# Designing a nanobody against a DUF5678 domain-containing protein

The target is a DUF5678 domain-containing protein from the TACK group: MSEILVLFDEYDKNWSWFMEHYEELAERFDGEFVAIYQQRVVDHEKDIGSLMKRIRKKYPLGQVLVEFVSKEKLAFII

The starting nanobody, numbered sequentially rather than by an antibody scheme: QVQLVESGGGLVQAGGSLRLSCAASGAISSLVYITWFRQAPGKEREFVAAVKLSDGSTTYLPSVKGRFTISRDNAKNTVYLQMSSLKPEDTAVYYCGGLALFSGDYPQYRVYWGQGTQVTVSS

This is the structural model for those sequences.
């Protein structure tokens, strides 16, 4: 049960942070996936496979938000 | 994308009952849990109940166990929260939350929330 609570809470915090900072992230990391942990970018990469391999080794499963950023797709991320 | 829509909230006297509904639509095959959370003014969001969609197992906040029942209607893609023996401290906005797992080579969780439905229990 506490795992489910952690997943919901961490997701909300990371997602809110991601949306609040999306314009900056898209400027810096256009065309890449960004990995967000505890409301900060901890990694980024164009290739999702390479990124996820690194993330799985370093961070708790389900507490990292991984999203693609693009200057062209801001309005339709959700 | 998953959409969750709550309904069934309202004003009820202490000791009364309400049934909340959470209708799911969109990419619902990815959902693994449907949950109910609640948030009273000035308080943090509180877990209330969850159902695991693969096997129907349920979990409850201890203070509501025995008074609230979470159930589902798979044909309607709807999860219910039957609330009985309501107390003033149950007053809150109730949110339906969905935990989705998008499968593939690199599984990723996503959380979806409904808009909330107000439950007010008067003494």
């Amino acid at each position: 049960m506490s795992e489910i609570l952690v997943l919901f809470d961490e997701y909300d915090k990371n997602w809110s942070w991601f949306m609040e900072h999306y314009e900056e992230l898209a400027e810096r990391f256009d065309g890449e996936f960004v990995a967000i942990y505890q409301q900060r970018v901890v990694d980024h990469e164009k290739d999702i496979g390479s990124l996820m391999k690194r993330i799985r080794k370093k961070y708790p499963l389900g507490q990292v938000l991984v999203e693609f950023v693009s200057k062209e797709k801001l309005a339709f991320i959700i | 994308q998953v959409q969750l829509v709550e309904s069934g909230g309202g004003l009820v006297q202490a000791g009364g009952s309400l049934r909340l509904s959470c209708a799911a639509s969109g990419a619902i095959s990815s959902l693994v849990y449907i949950t109910w959370f609640r948030q009273a003014p000035g308080k943090e969001r509180e877990f209330v109940a969850a159902v695991k969609l693969s096997d129907g197992s349920t979990t409850y906040l201890p203070s509501v166990k025995g008074r609230f029942t979470i159930s589902r209607d798979n044909a309607k893609n709807t999860v219910y929260l039957q609330m009985s023996s309501l107390k003033p401290e149950d007053t809150a906005v109730y949110y339906c939350g969905g935990l989705a797992l998008f499968s593939g080579d690199y599984p990723q969780y996503r959380v979806y929330w409904g808009q909330g439905t107000q439950v007010t229990v008067s003494s």

All structures and binding changes here are computed by a model, not measured in the lab.

## 1. P107E

What does P107E, in the binder's CDR3 loop, do to the starting design, our first baseline?

Result: Predicted binding is essentially unchanged. Pro107 only brushes target Met52, and Glu107 brushes Met52 and Leu61 without finding a partner for its charge. Binder Tyr106 loses contact with target Gly49. The swap is not kept.

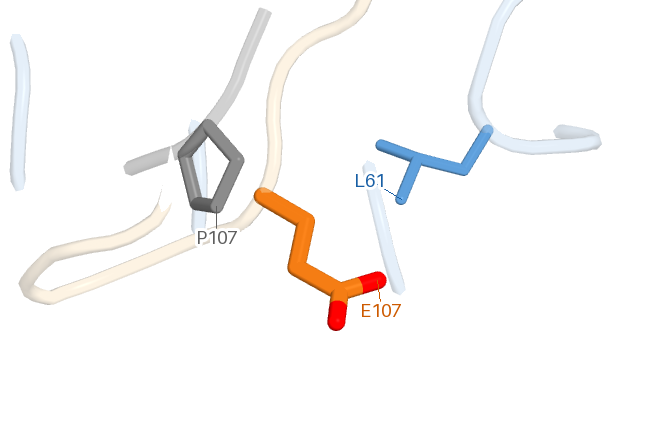
P107E beside target Leu61, with the old side chain in gray, the new one in orange and target residues in blue. Each close-up shows one of several predicted models, with close polar atoms joined by dashes; a bond that most other predictions lack is treated as absent in the text.

## 2. A50F

How does a much larger side chain, A50F, fare in CDR2?

Result: Predicted affinity holds level. Ala50 has no steady contact with the target, whereas Phe50 reaches target Met1. An added contact is evidently no guarantee of a gain, and the baseline stays.

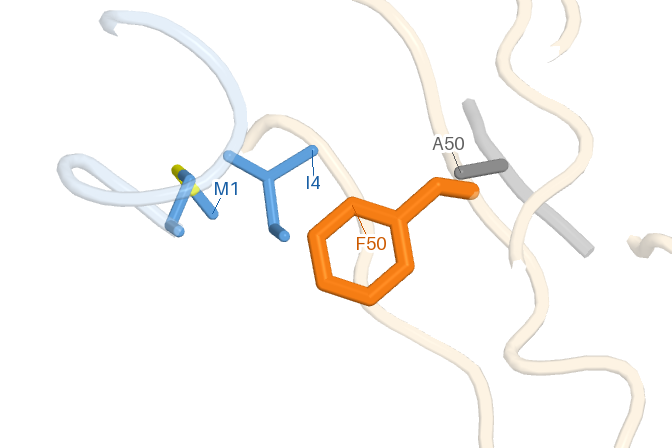
A50F with target Met1 and Ile4.

## 3. L99F

What happens when L99F puts an aromatic ring into CDR3?

Result: The modelled interface deteriorates. Leu99 rests against Leu7 and Phe8 on a target helix, but with Phe99 the model cannot place the binder reliably. The contacts give no reason for this, and Leu99 stays.

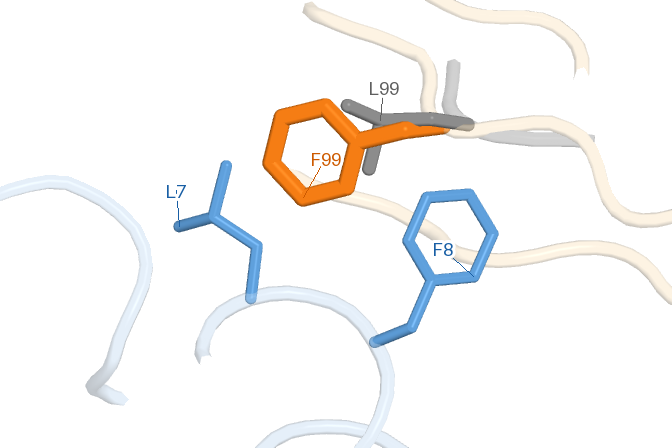
L99F with target Leu7 and Phe8.

## 4. V32I/L99Y

And if V32I in CDR1 is combined with L99Y?

Result: Predicted affinity rises, making this variant the baseline. Neither Val32 nor Ile32 steadily touches the target. Tyr99 keeps leucine's contacts with target Leu7 and Phe8 and adds a hydrogen bond to the backbone of target Gly62. Phenylalanine lacks tyrosine's hydroxyl, which may explain the contrast with L99F, although V32I could also contribute.

Other contacts shift too. Binder Tyr106 leaves target Gly49 and gains Phe33 and Val66, while binder Pro107 settles against target Met52. Binder Phe47 loses target Leu5, and binder Gln108 loses its hydrogen bond to the target's Val66 backbone.

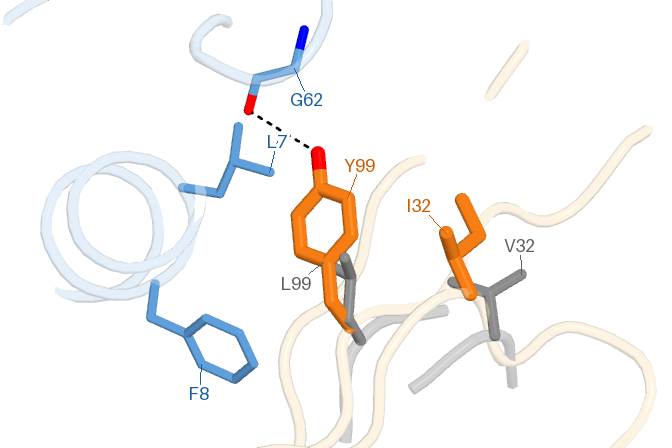
V32I/L99Y with target Leu7, Phe8 and Gly62.

## 5. Y106W/V111N

How does CDR3 respond to Y106W/V111N, a larger ring at one site and a polar group at another?

Result: Predicted affinity falls sharply, and no dependable binding pose emerges. In the baseline, Tyr106 lies against the target's hydrophobic Phe33, Ile48, Met52 and Val66, and Val111 against target Phe8 and Tyr11. Tryptophan may be too bulky, or asparagine too polar for those aromatic neighbours. Both swaps are dropped.

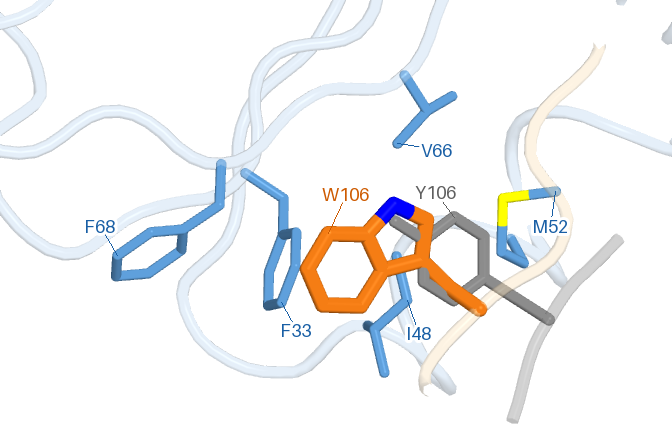
Y106W with target Phe33, Ile48, Met52, Val66 and Phe68.

## 6. Y106T/Y109F

What about Y106T/Y109F, which replaces two CDR3 tyrosines?

Result: Predicted binding is reduced, so the baseline stands. Of Tyr106's partners on the target, the short Thr106 retains only Ile48. Phe109 sits against target Leu61 and Gly62 just as Tyr109 does. Lost packing at 106 is the likelier cause, though neither swap is tested alone.

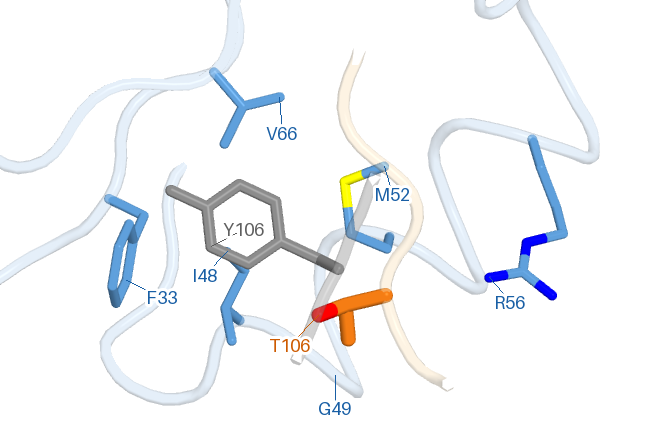
Y106T with target Phe33, Ile48, Met52 and Val66.

## 7. R110H

What is the effect of R110H, further along CDR3?

Result: By the model, the variant is far less likely to bind, and its position on the target is uncertain. Arg110 lies against target Tyr11 and forms a salt bridge with target Glu67. Histidine is shorter and mostly uncharged at neutral pH, so it probably cannot do both jobs. Arg110 stays.

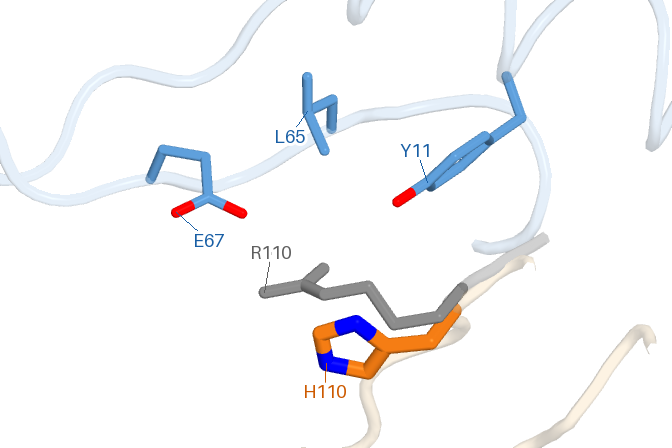
R110H with target Tyr11, Leu65 and Glu67.

## 8. Y109K/V111L

What follows from Y109K/V111L, on either side of that arginine?

Result: The modelled interface deteriorates severely, leaving no trustworthy pose. Lysine puts a charge where Tyr109 covers the uncharged Leu61 and Gly62 of a target loop. Leucine is hydrophobic like Val111, but may fit differently against target Phe8 and Tyr11. Either could be responsible, and neither is kept.

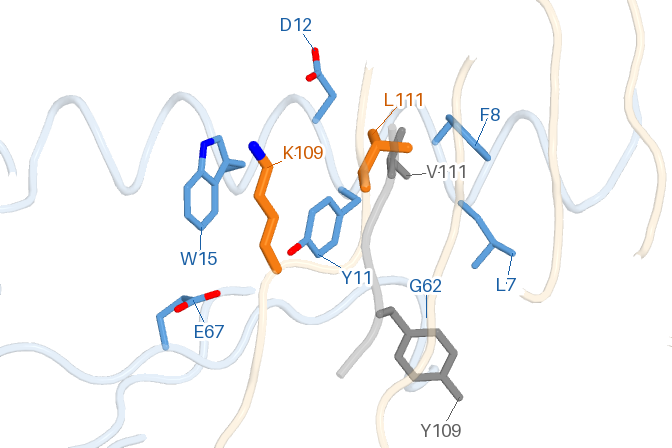
Y109K/V111L with target Phe8, Tyr11 and Gly62.

## 9. P107E

What does P107E do on the baseline that carries V32I/L99Y?

Result: Predicted binding is improved, and the swap joins the baseline. Pro107 rests on target Met52, whereas Glu107 forms a salt bridge with target Arg56 and lies against target Leu61. That charge pairing is absent in variant 1, so V32I/L99Y may have positioned the loop to allow it. A swap's value can depend on the rest of the binder.

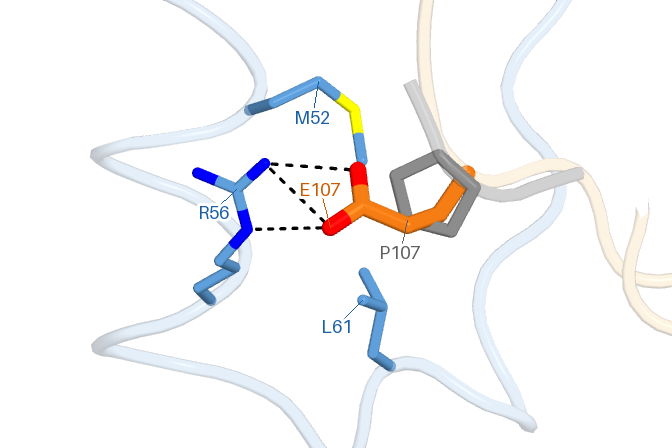
P107E with target Met52, Arg56 and Leu61.

## 10. Y106F/Q108F

How do two phenylalanines in CDR3, Y106F/Q108F, compare with the baseline?

Result: Predicted affinity drops steeply, and the pair is discarded. Phe106 keeps target Met52 and gains Gly49, but loses Phe33, Ile48 and Val66. Gln108 only grazes target Val66 and Glu67, and Phe108 makes no steady contact.

Binder Ala50 gains target Ile4, but the Arg45 salt bridge to target Asp9, the Tyr99 bond to target Gly62 and the Glu107 contact with target Leu61 all disappear. Such scattered changes suggest that the whole binder shifts.

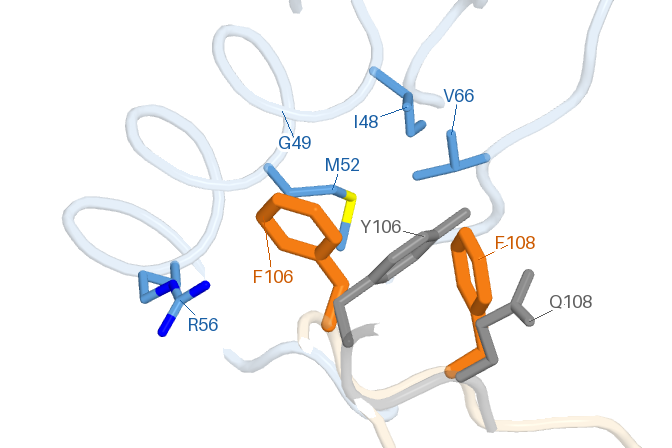
Y106F/Q108F with target Ile48, Gly49, Met52 and Val66, the old binder laid onto the new pose.

## 11. Y33S

What comes of Y33S, a small polar side chain in CDR1?

Result: Predicted binding is greatly reduced. Tyr33 covers target Ile4, while Ser33 has no steady contact. Binder Thr35 picks up Ile4, but binder Tyr99 loses its hydrogen bond to target Gly62. The ring therefore seems both to bury hydrophobic surface and to steady the wider interface, and it stays.

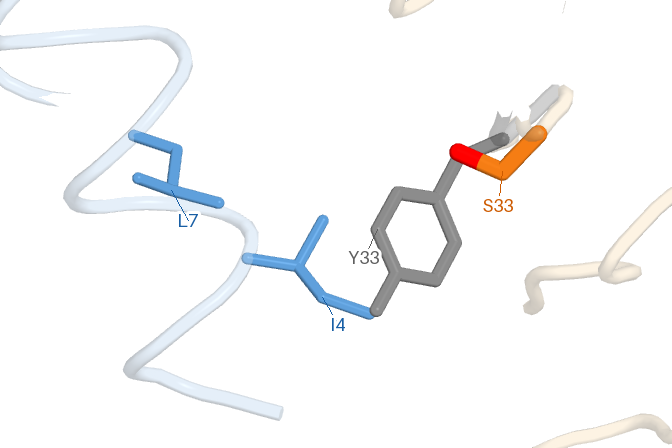
Y33S with target Ile4 and Leu7.

## 12. G98Y/R110E

How does G98Y/R110E, adding bulk and reversing a charge in CDR3, turn out?

Result: The variant is much less likely to bind, by the model, which finds no convincing arrangement. Glutamate in place of Arg110 would be expected to repel target Glu67. Gly98 only skims target Phe8, and there may be no room for tyrosine. Their effects cannot be separated, and the baseline is retained.

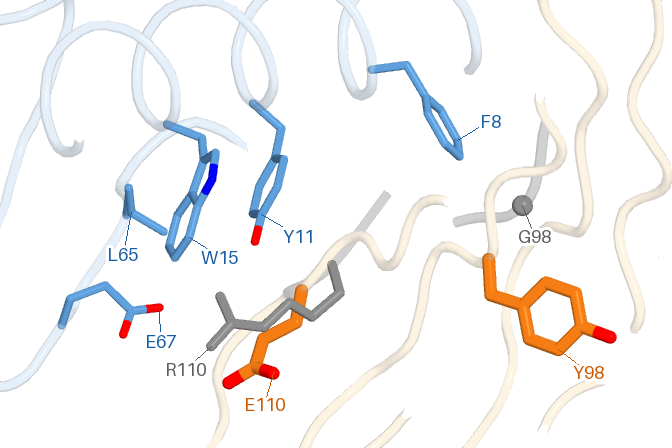
G98Y/R110E with target Phe8, Tyr11 and Glu67.

## 13. Y99Q/Y106N

What if Y99Q/Y106N exchanges two CDR3 rings for amides?

Result: Predicted affinity falls a long way, with the docking left unresolved. Amides can form hydrogen bonds, but are probably poor substitutes for Tyr99's packing against target Leu7 and Phe8, or Tyr106's against the hydrophobic patch around target Ile48. Both tyrosines remain.

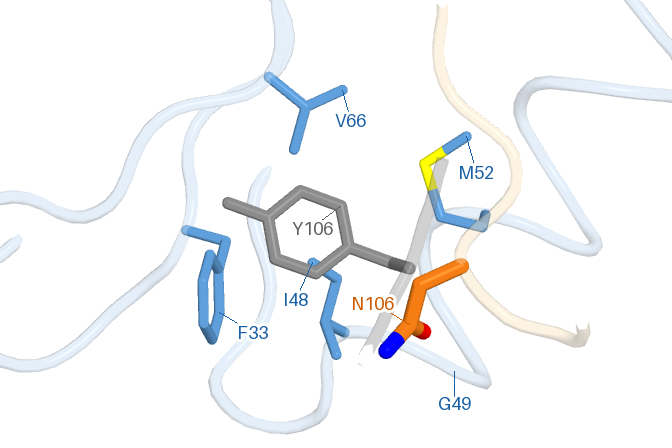
Y106N with target Phe33, Ile48, Met52 and Val66.

## 14. A50R/Y109E

What do the charges of A50R/Y109E bring to CDR2 and CDR3?

Result: The modelled interface deteriorates badly, and the binder has no well-defined placement. Ala50 sits just within reach of target Ile4, and Tyr109 covers target Leu61 and Gly62. Burying a charge against either nonpolar surface could be costly. Neither swap is carried forward.

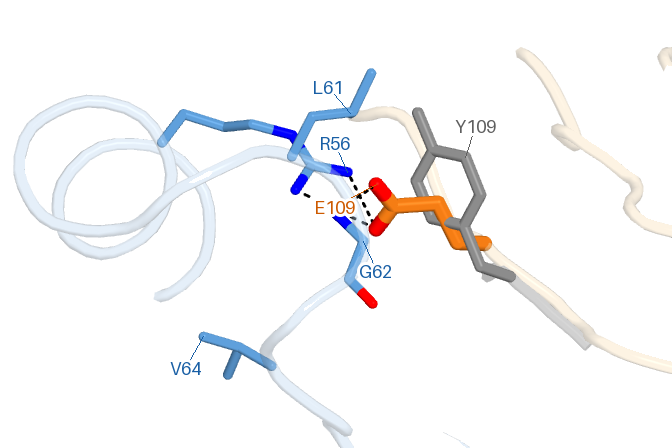
Y109E with target Arg56, Leu61, Gly62 and Val64.

## 15. T35A/T59F

What is the outcome of T35A/T59F, shrinking a CDR1 side chain and enlarging one in CDR2?

Result: Predicted affinity rises, and this becomes the baseline. Ala35 keeps threonine's contact with target Phe8. Thr59 has no steady contact in the previous baseline, whereas Phe59 lies against target Met1 and Ile4. Binder Ala50 also closes onto Ile4. Better cover of this hydrophobic end of the target is a plausible cause, though removing the Thr35 hydroxyl near Phe8 may help too.

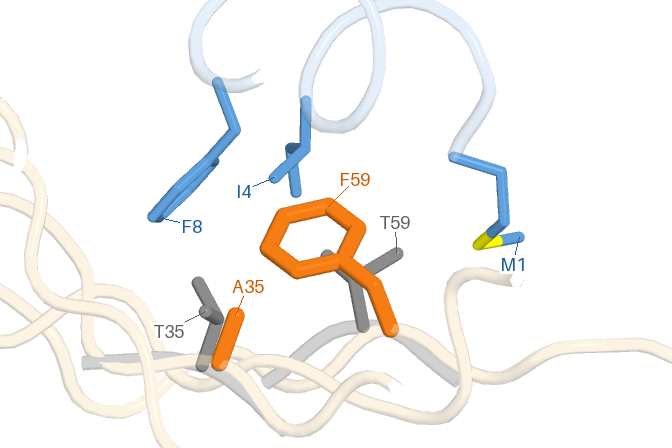
T35A/T59F with target Met1, Ile4 and Phe8.

## 16. I28T

How does the more polar I28T behave in CDR1?

Result: Predicted binding stays about the same. Neither Ile28 nor Thr28 makes steady contact with the target, which fits the lack of effect. The swap is not kept.

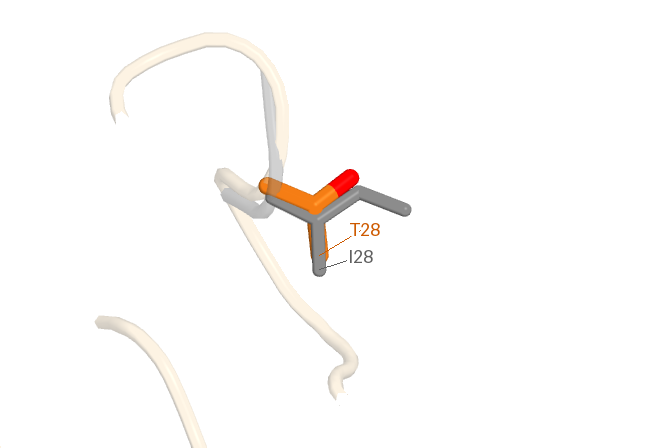
I28T, with no target residue close enough to be drawn.

## What the target wants from a binder

The best design is variant 15, which carries V32I/T35A/T59F/L99Y/P107E. It has a confidently modelled interface and far better predicted binding than the start.

Its sequence: QVQLVESGGGLVQAGGSLRLSCAASGAISSLIYIAWFRQAPGKEREFVAAVKLSDGSTFYLPSVKGRFTISRDNAKNTVYLQMSSLKPEDTAVYYCGGYALFSGDYEQYRVYWGQGTQVTVSS

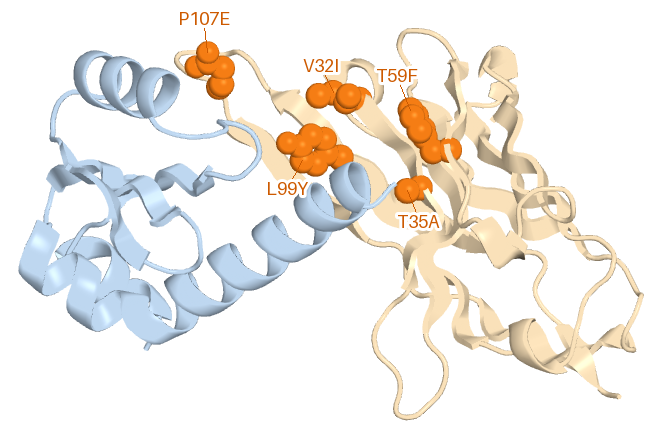
The final complex, with the target in pale blue, the binder in pale orange and the side chains that differ from the start as orange spheres.

The predictions favor broad hydrophobic cover of the target's Met1, Ile4, Leu5, Leu7 and Phe8. The binder supplies this with aromatic rings at Tyr33, Phe37, Phe47, Phe59, Tyr99 and Trp113, and small side chains at Ala35, Ala50 and Val111. At 99 they favor tyrosine, which also bonds to the target's Gly62 backbone. Binder Tyr106 covers target Phe33, Ile48, Met52 and Val66, and a ring at 109 covers target Leu61 and Gly62. Every replacement at 106, 109 or 111 fares worse, but always alongside another swap, so those preferences are less certain.

Around this packing, the predictions favor matched polar partners: binder Arg110 with target Glu67, binder Glu107 with target Arg56, binder Arg45 with target Asp9 and Asp12, and a hydrogen bond from binder Trp113 to Asp12. They weigh against shrinking Tyr33 to serine, removing the positive charge at 110 and, more tentatively, placing charged or small polar side chains on the target's hydrophobic patches.